User: The target is mouse 5-hydroxyisourate hydrolase: MATESSPLTTHVLDTASGLPAQGLCLRLSRLEAPCQQWMELRTSYTNLDGRCPGLLTPSQIKPGTYKLFFDTERYWKERGQESFYPYVEVVFTITKETQKFHVPLLLSPWSYTTYRGS

The starting nanobody, numbered sequentially along its chain, is: EVQLVESGGGVVQPGGSLRLSCAASGFTFSDNAMYWYRQAAGIERELIASISSGGTIRYVDSVKGRFTISRDNSENTMYLQMNSLRAEDTGLYYCAKLDSGILENLPDNPEDWYVWGQGTLVTVSS

Predicted starting complex, target first:
Amino acid sequence: MATESSPLTTHVLDTASGLPAQGLCLRLSRLEAPCQQWMELRTSYTNLDGRCPGLLTPSQIKPGTYKLFFDTERYWKERGQESFYPYVEVVFTITKETQKFHVPLLLSPWSYTTYRGS
Amino acid sequence: EVQLVESGGGVVQPGGSLRLSCAASGFTFSDNAMYWYRQAAGIERELIASISSGGTIRYVDSVKGRFTISRDNSENTMYLQMNSLRAEDTGLYYCAKLDSGILENLPDNPEDWYVWGQGTLVTVSS
Repeated sequence: MATESSPLTTHVLDTASGLPAQGLCLRLSRLEAPCQQWMELRTSYTNLDGRCPGLLTPSQIKPGTYKLFFDTERYWKERGQESFYPYVEVVFTITKETQKFHVPLLLSPWSYTTYRGS
Repeated sequence: EVQLVESGGGVVQPGGSLRLSCAASGFTFSDNAMYWYRQAAGIERELIASISSGGTIRYVDSVKGRFTISRDNSENTMYLQMNSLRAEDTGLYYCAKLDSGILENLPDNPEDWYVWGQGTLVTVSS
């Protein structure tokens, strides 16, 4: 049995501590056409390695516009750290259901960097 | 040039102990978080323990209470004390640090976020 990787993955690094961001709340949503409303597909928390296994399953993937919401202010407040952004959202489009996406987040209290990896 | 050299691996019976070392050079050791990963045959590397520059320590659940990570900034060395070893602890153990150029290079492969040592083999068998 092949354990296929999720078509959508993330990896969050807390650049202030130099460790993966454990316990960061993520919400994945897809834009639904009739009402142009975000439909939440999953809420998850990053594990010890800063990842969310099973964020999107192969049966759930379809072409469309997706949003990853990262509850970063809550993450920093729980650690006694001031931060600038109330949250981080990354919006992207999947055009083919066979595509795989890795969307890392390099996070500090006053900055973030995201990009499409492999 | 950054170098990480692991040592201390070997063959041990279940219930035994080993102490791994990671000798580091080519960077300011005290400013960097350090990591231990392990890799069993046919499996991707997994993070098992980390220690931040400020001394914050984390463990994966499977090693909590059995493994102890530590660092000696005066000797530029990180350690992993492994007690109560089990057959499932068998694997290649790597130390790692974040590559200083991560924000500039934005590596496609997540493993390239890190600079890796060569690994030291731990075999737990009767």

All structures and binding effects here are model predictions, not experimental results.

What does P110D in the binder's CDR3 do?

Model: It is predicted to improve binding greatly and becomes the best design so far. Proline only rests against target H102. Aspartate hydrogen-bonds to target H11 and H102 and forms a salt bridge with R51, so a small, negatively charged side chain appears to suit this polar patch.

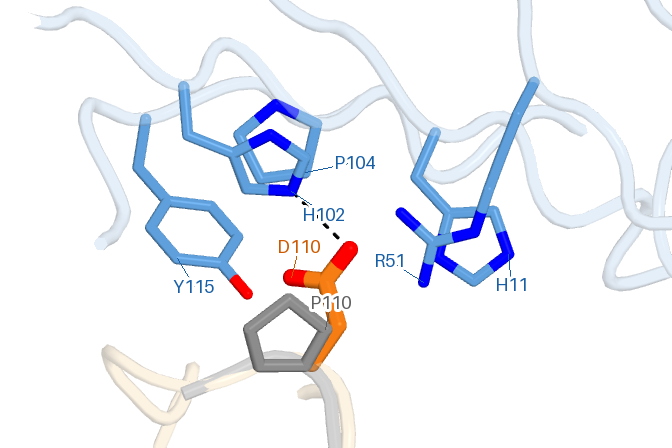
P110D, with the old side chain in gray, the new one in orange, and target residues including H11, R51 and H102 in blue. The close-ups each come from a single predicted structure, whose polar contacts are dashed; the discussion ignores those that don't recur across predictions.

User: What about adding L98M and D108P, both in CDR3?

Model: This mutant ranks higher, and both substitutions are carried forward. The longer, flexible methionine keeps leucine's contact with target L13 and also reaches T15 and G18. Binder position 108 hydrogen-bonds to target S118 through its backbone before and after. Either substitution could account for the gain.

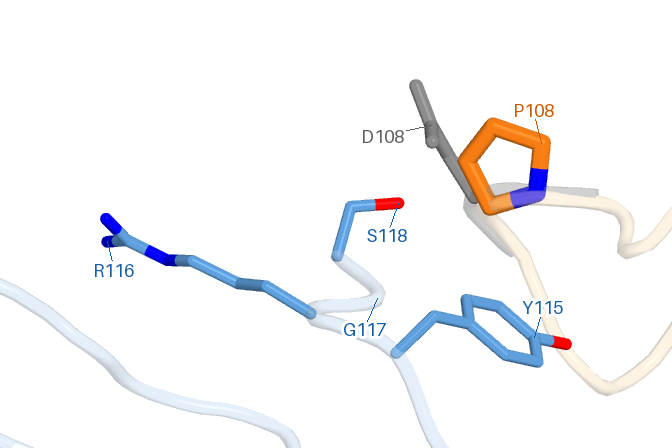
D108P beside target Y115, R116, G117 and S118.

User: And L106P in the binder's CDR3?

Model: It scores about level with the best design so far, so leucine stays. Proline keeps the contact with target Y115 and trades target T113 for target L106, apparently an even exchange of packing.

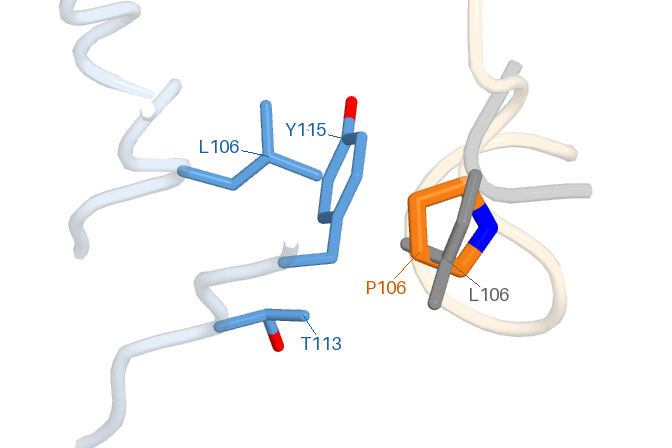
Binder L106P with target L106, T113 and Y115.

User: What happens with M98L and D110P together?

Model: The mutant is a poorer predicted binder and is set aside. Leucine no longer reaches target T15. Proline still touches target H11 and H102, but loses the hydrogen bonds to them and the salt bridge to R51. That fits the earlier result for P110D, though both reversions may contribute.

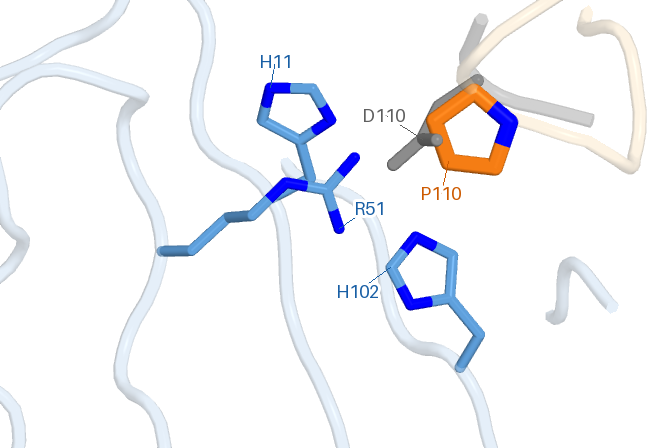
D110P with target H11, R51 and H102.

User: Does P107F in CDR3 change anything?

Model: Predicted binding is essentially unchanged, and P107 stays. Either residue hydrogen-bonds to target Y115 through its backbone, and the aromatic ring gains no contact, which may explain the tie.

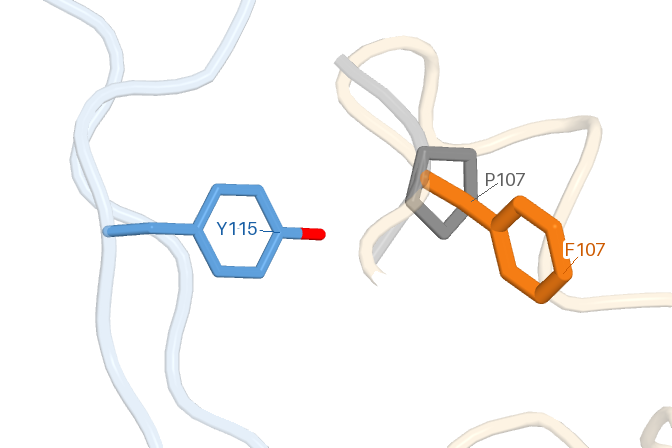
P107F next to target Y115.

User: How does L103Q, in the same loop, fare?

Model: It ranks about the same and is not kept. Leucine lies against target L106, whereas the polar glutamine only grazes target T15 and L106. This hydrophobic contact seems to contribute little.

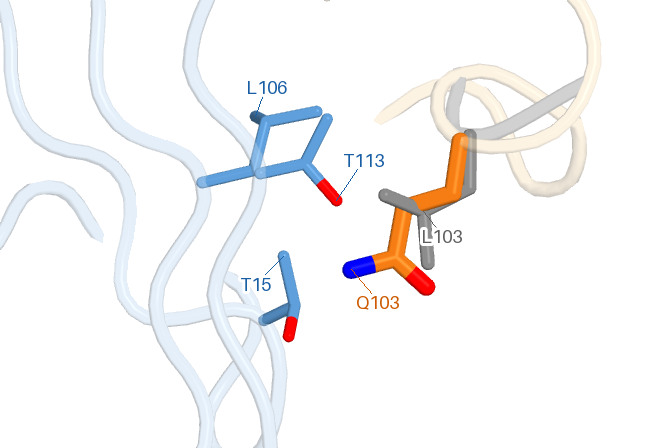
L103Q with target T15, L106 and T113.

User: What about aspartates in CDR3, with P108D and N109D?

Model: By the model, this mutant is about as likely to bind, so neither substitution is adopted. Binder position 108 keeps its backbone hydrogen bonding to target S118, and 109 only brushes S118 either way. The added charges find no salt-bridge partner.

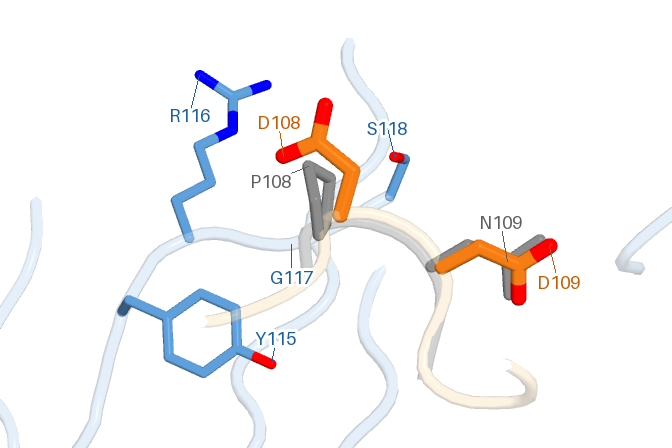
P108D and N109D alongside target Y115 through S118.

User: And D110N, which turns the acid into an amide?

Model: It scores below the best design so far, so D110 stays. Asparagine still hydrogen-bonds to target H11 and H102, but loses the salt bridge with R51 and the packing against H102. Because the side chains are similar in size, this suggests that the charge itself matters.

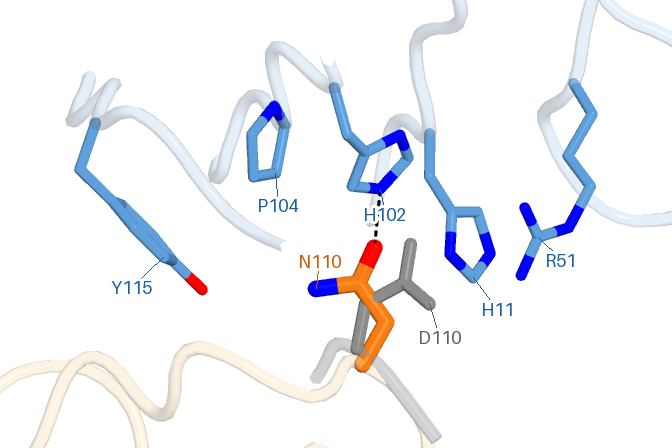
D110N among target residues including H11, R51 and H102.

User: What do L106R and N109T do in the binder's CDR3?

Model: They are predicted to impair binding severely and are dropped. Beforehand, binder L106 sits against target T113 and Y115, and N109 skims target S118. The mutant cannot be placed reliably on the target, so no new contacts explain the result. Arginine may be hard to accommodate where leucine packs, but its effect cannot be separated from threonine's.

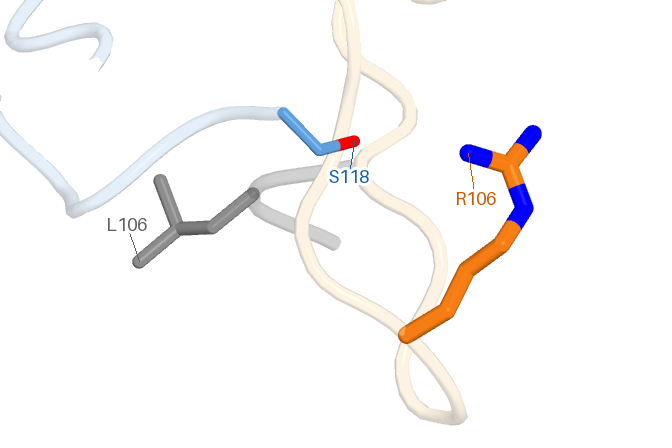
Binder L106R with target S118, the old binder overlaid on the new pose.

User: Moving to CDR1, what about F29I and A33G?

Model: The ranking hardly moves, and neither is kept. Binder position 29 has no consistent target contact with either side chain. Glycine gives up alanine's packing against target G18 and L19, while binder S50 and S52 meet target L19 and binder S53 gains a backbone hydrogen bond to target S17. These changes may offset each other.

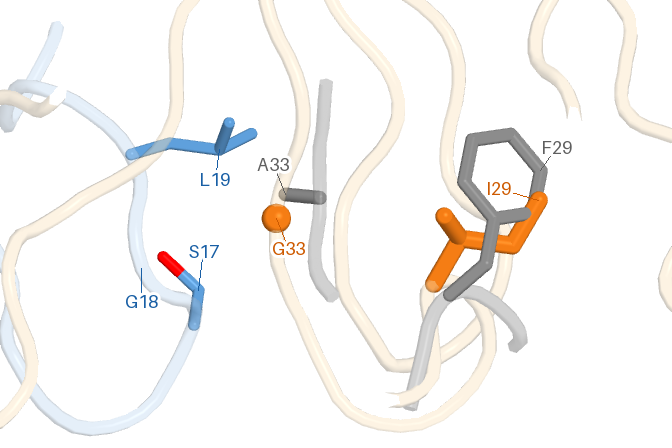
A33G and F29I with target S17, G18 and L19.

User: How does P108D combined with D110P compare?

Model: It ranks far lower and is discarded. D108 retains part of the backbone hydrogen bonding to target S118, while P110 loses the polar bonds to target H11, H102 and R51. The earlier single substitutions implicate the loss of D110, though P108D may add to the cost.

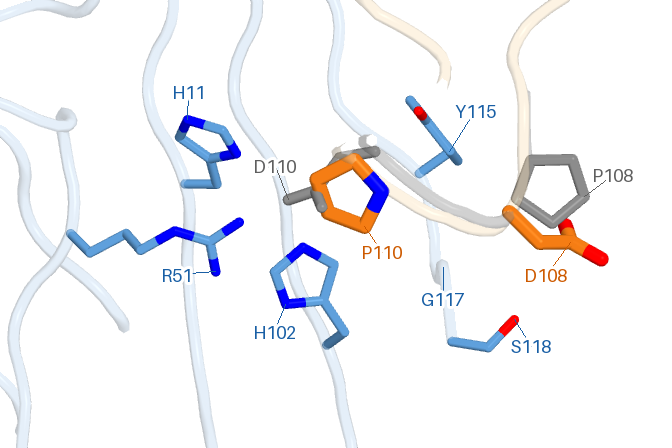
D110P and P108D with target residues including H11, R51, H102 and S118.

User: What about aromatic residues in CDR3, with P107W and D110Y?

Model: This is a much poorer predicted binder, so the best design so far stands. Tryptophan preserves the backbone hydrogen bond to target Y115. Tyrosine leans on target H11 and R51 without aspartate's hydrogen bonds or salt bridge, and binder M98 loses target T15 and G18. Bulk seems a poor replacement for charge, although tryptophan's share is unknown.

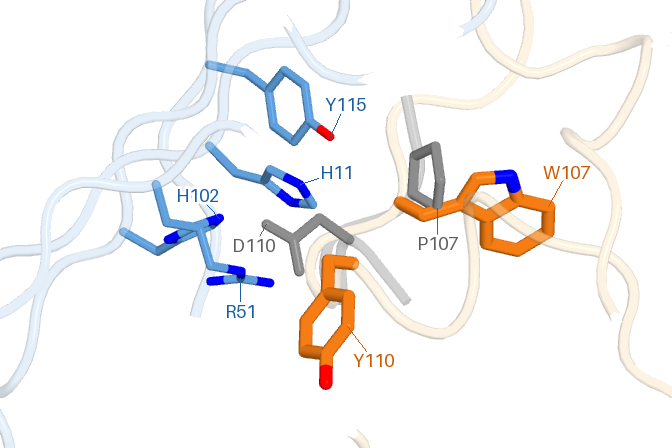
D110Y and P107W with target H11, R51, H102 and Y115.

User: And M98N with W113A, also in CDR3?

Model: By the model, the mutant is far less likely to bind, and it is not kept. Binder W113 contacts target H11, L13, P104 and L106 and hydrogen-bonds to Y115, while binder M98 covers target L13, T15 and G18. The mutant has no dependable predicted arrangement. Shrinking both side chains plausibly removes a hydrophobic anchor, but neither substitution can be blamed alone.

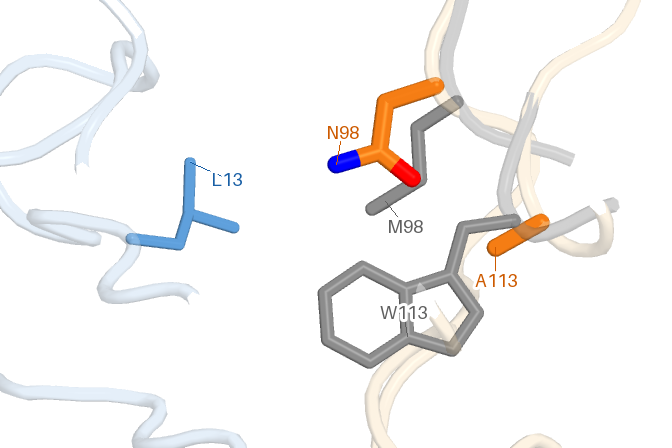
W113A and M98N with target L13, the old binder overlaid on the new pose.

User: What comes of L103I and D110W?

Model: The pair scores far below the best design so far and is rejected. Isoleucine touches target L106 just as leucine does. Tryptophan contacts only target H11, giving up aspartate's hydrogen bonds and salt bridge, which is the likelier cause. A new salt bridge from binder E44 to target R51 apparently fails to compensate.

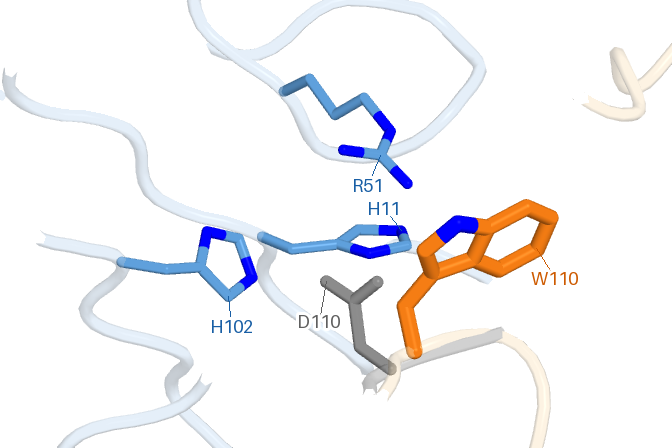
D110W with target H11, R51 and H102.

User: What about Y35I in CDR1 with S52M in CDR2?

Model: This mutant is a far better predicted binder and becomes the best design so far. Isoleucine gives up tyrosine's hydrogen bond to the target G18 backbone and its contact with P20, but stays against L19. Methionine packs against target L19, which serine hardly reaches. Binder S50 also gains contact with L19, and framework L47 picks up target P20. A snugger hydrophobic fit around L19 may explain the gain, which belongs to the pair.

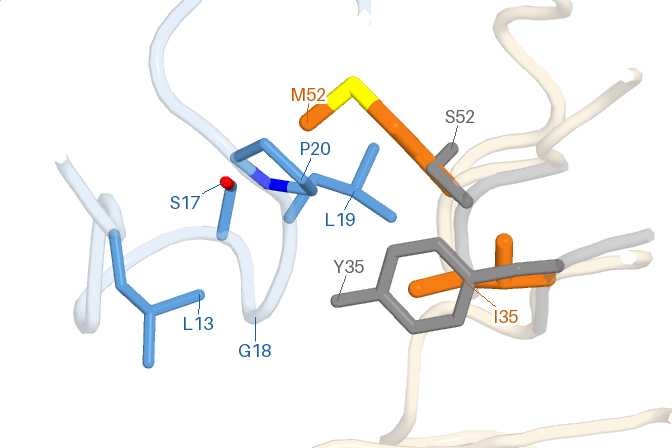
Y35I and S52M with target residues including G18, L19 and P20.

User: On that design, what does R58I in CDR2 do?

Model: It ranks about equally, so R58 stays. Isoleucine keeps the contact with target L48 but loses arginine's hydrogen bonds to target Q22 and the P20 backbone. Those bonds may add little, or renewed packing of binder L106 against target T113 and Y115 may make up for them.

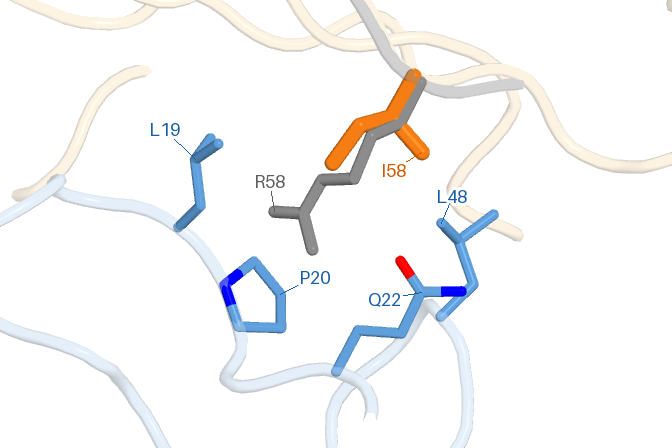
R58I with target L19, P20, Q22 and L48.

User: Which design is best overall?

Model: The design carrying Y35I, S52M, L98M, D108P and P110D, which ranks far above the start and has a confidently predicted interface. Its sequence is: EVQLVESGGGVVQPGGSLRLSCAASGFTFSDNAMIWYRQAAGIERELIASIMSGGTIRYVDSVKGRFTISRDNSENTMYLQMNSLRAEDTGLYYCAKMDSGILENLPPNDEDWYVWGQGTLVTVSS

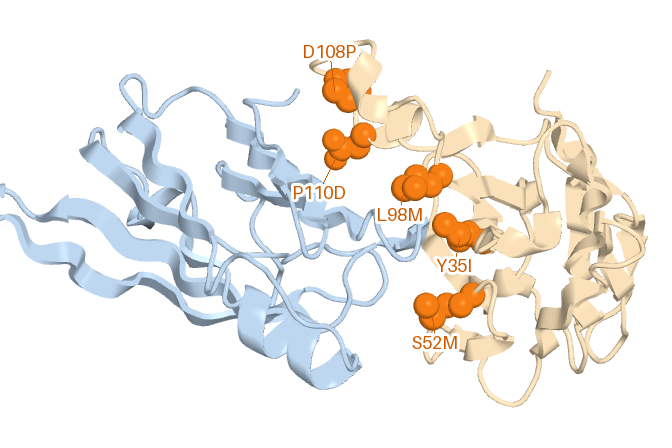
The final complex, with the target in pale blue, the binder in pale orange, and side chains that differ from the start as orange spheres.

User: What does this target want from a binder?

Model: Most clearly, the predictions favor aspartate at binder position 110, facing target H11, H102 and R51. They also favor hydrophobic side chains around target L19, supplied jointly by I35 and M52, and large, mostly nonpolar ones over target L13, supplied by M98 and W113. The evidence for those positions comes from paired substitutions.

Binder positions 107 and 108 meet the target's C-terminal end, often through the backbone, and tolerate some side-chain changes. Glutamine at 103 and isoleucine at 58 are also accepted without predicted gain.

The predictions disfavor neutral or bulky replacements for D110, shrinking M98 and W113 together, and combining L106R with N109T in the binder.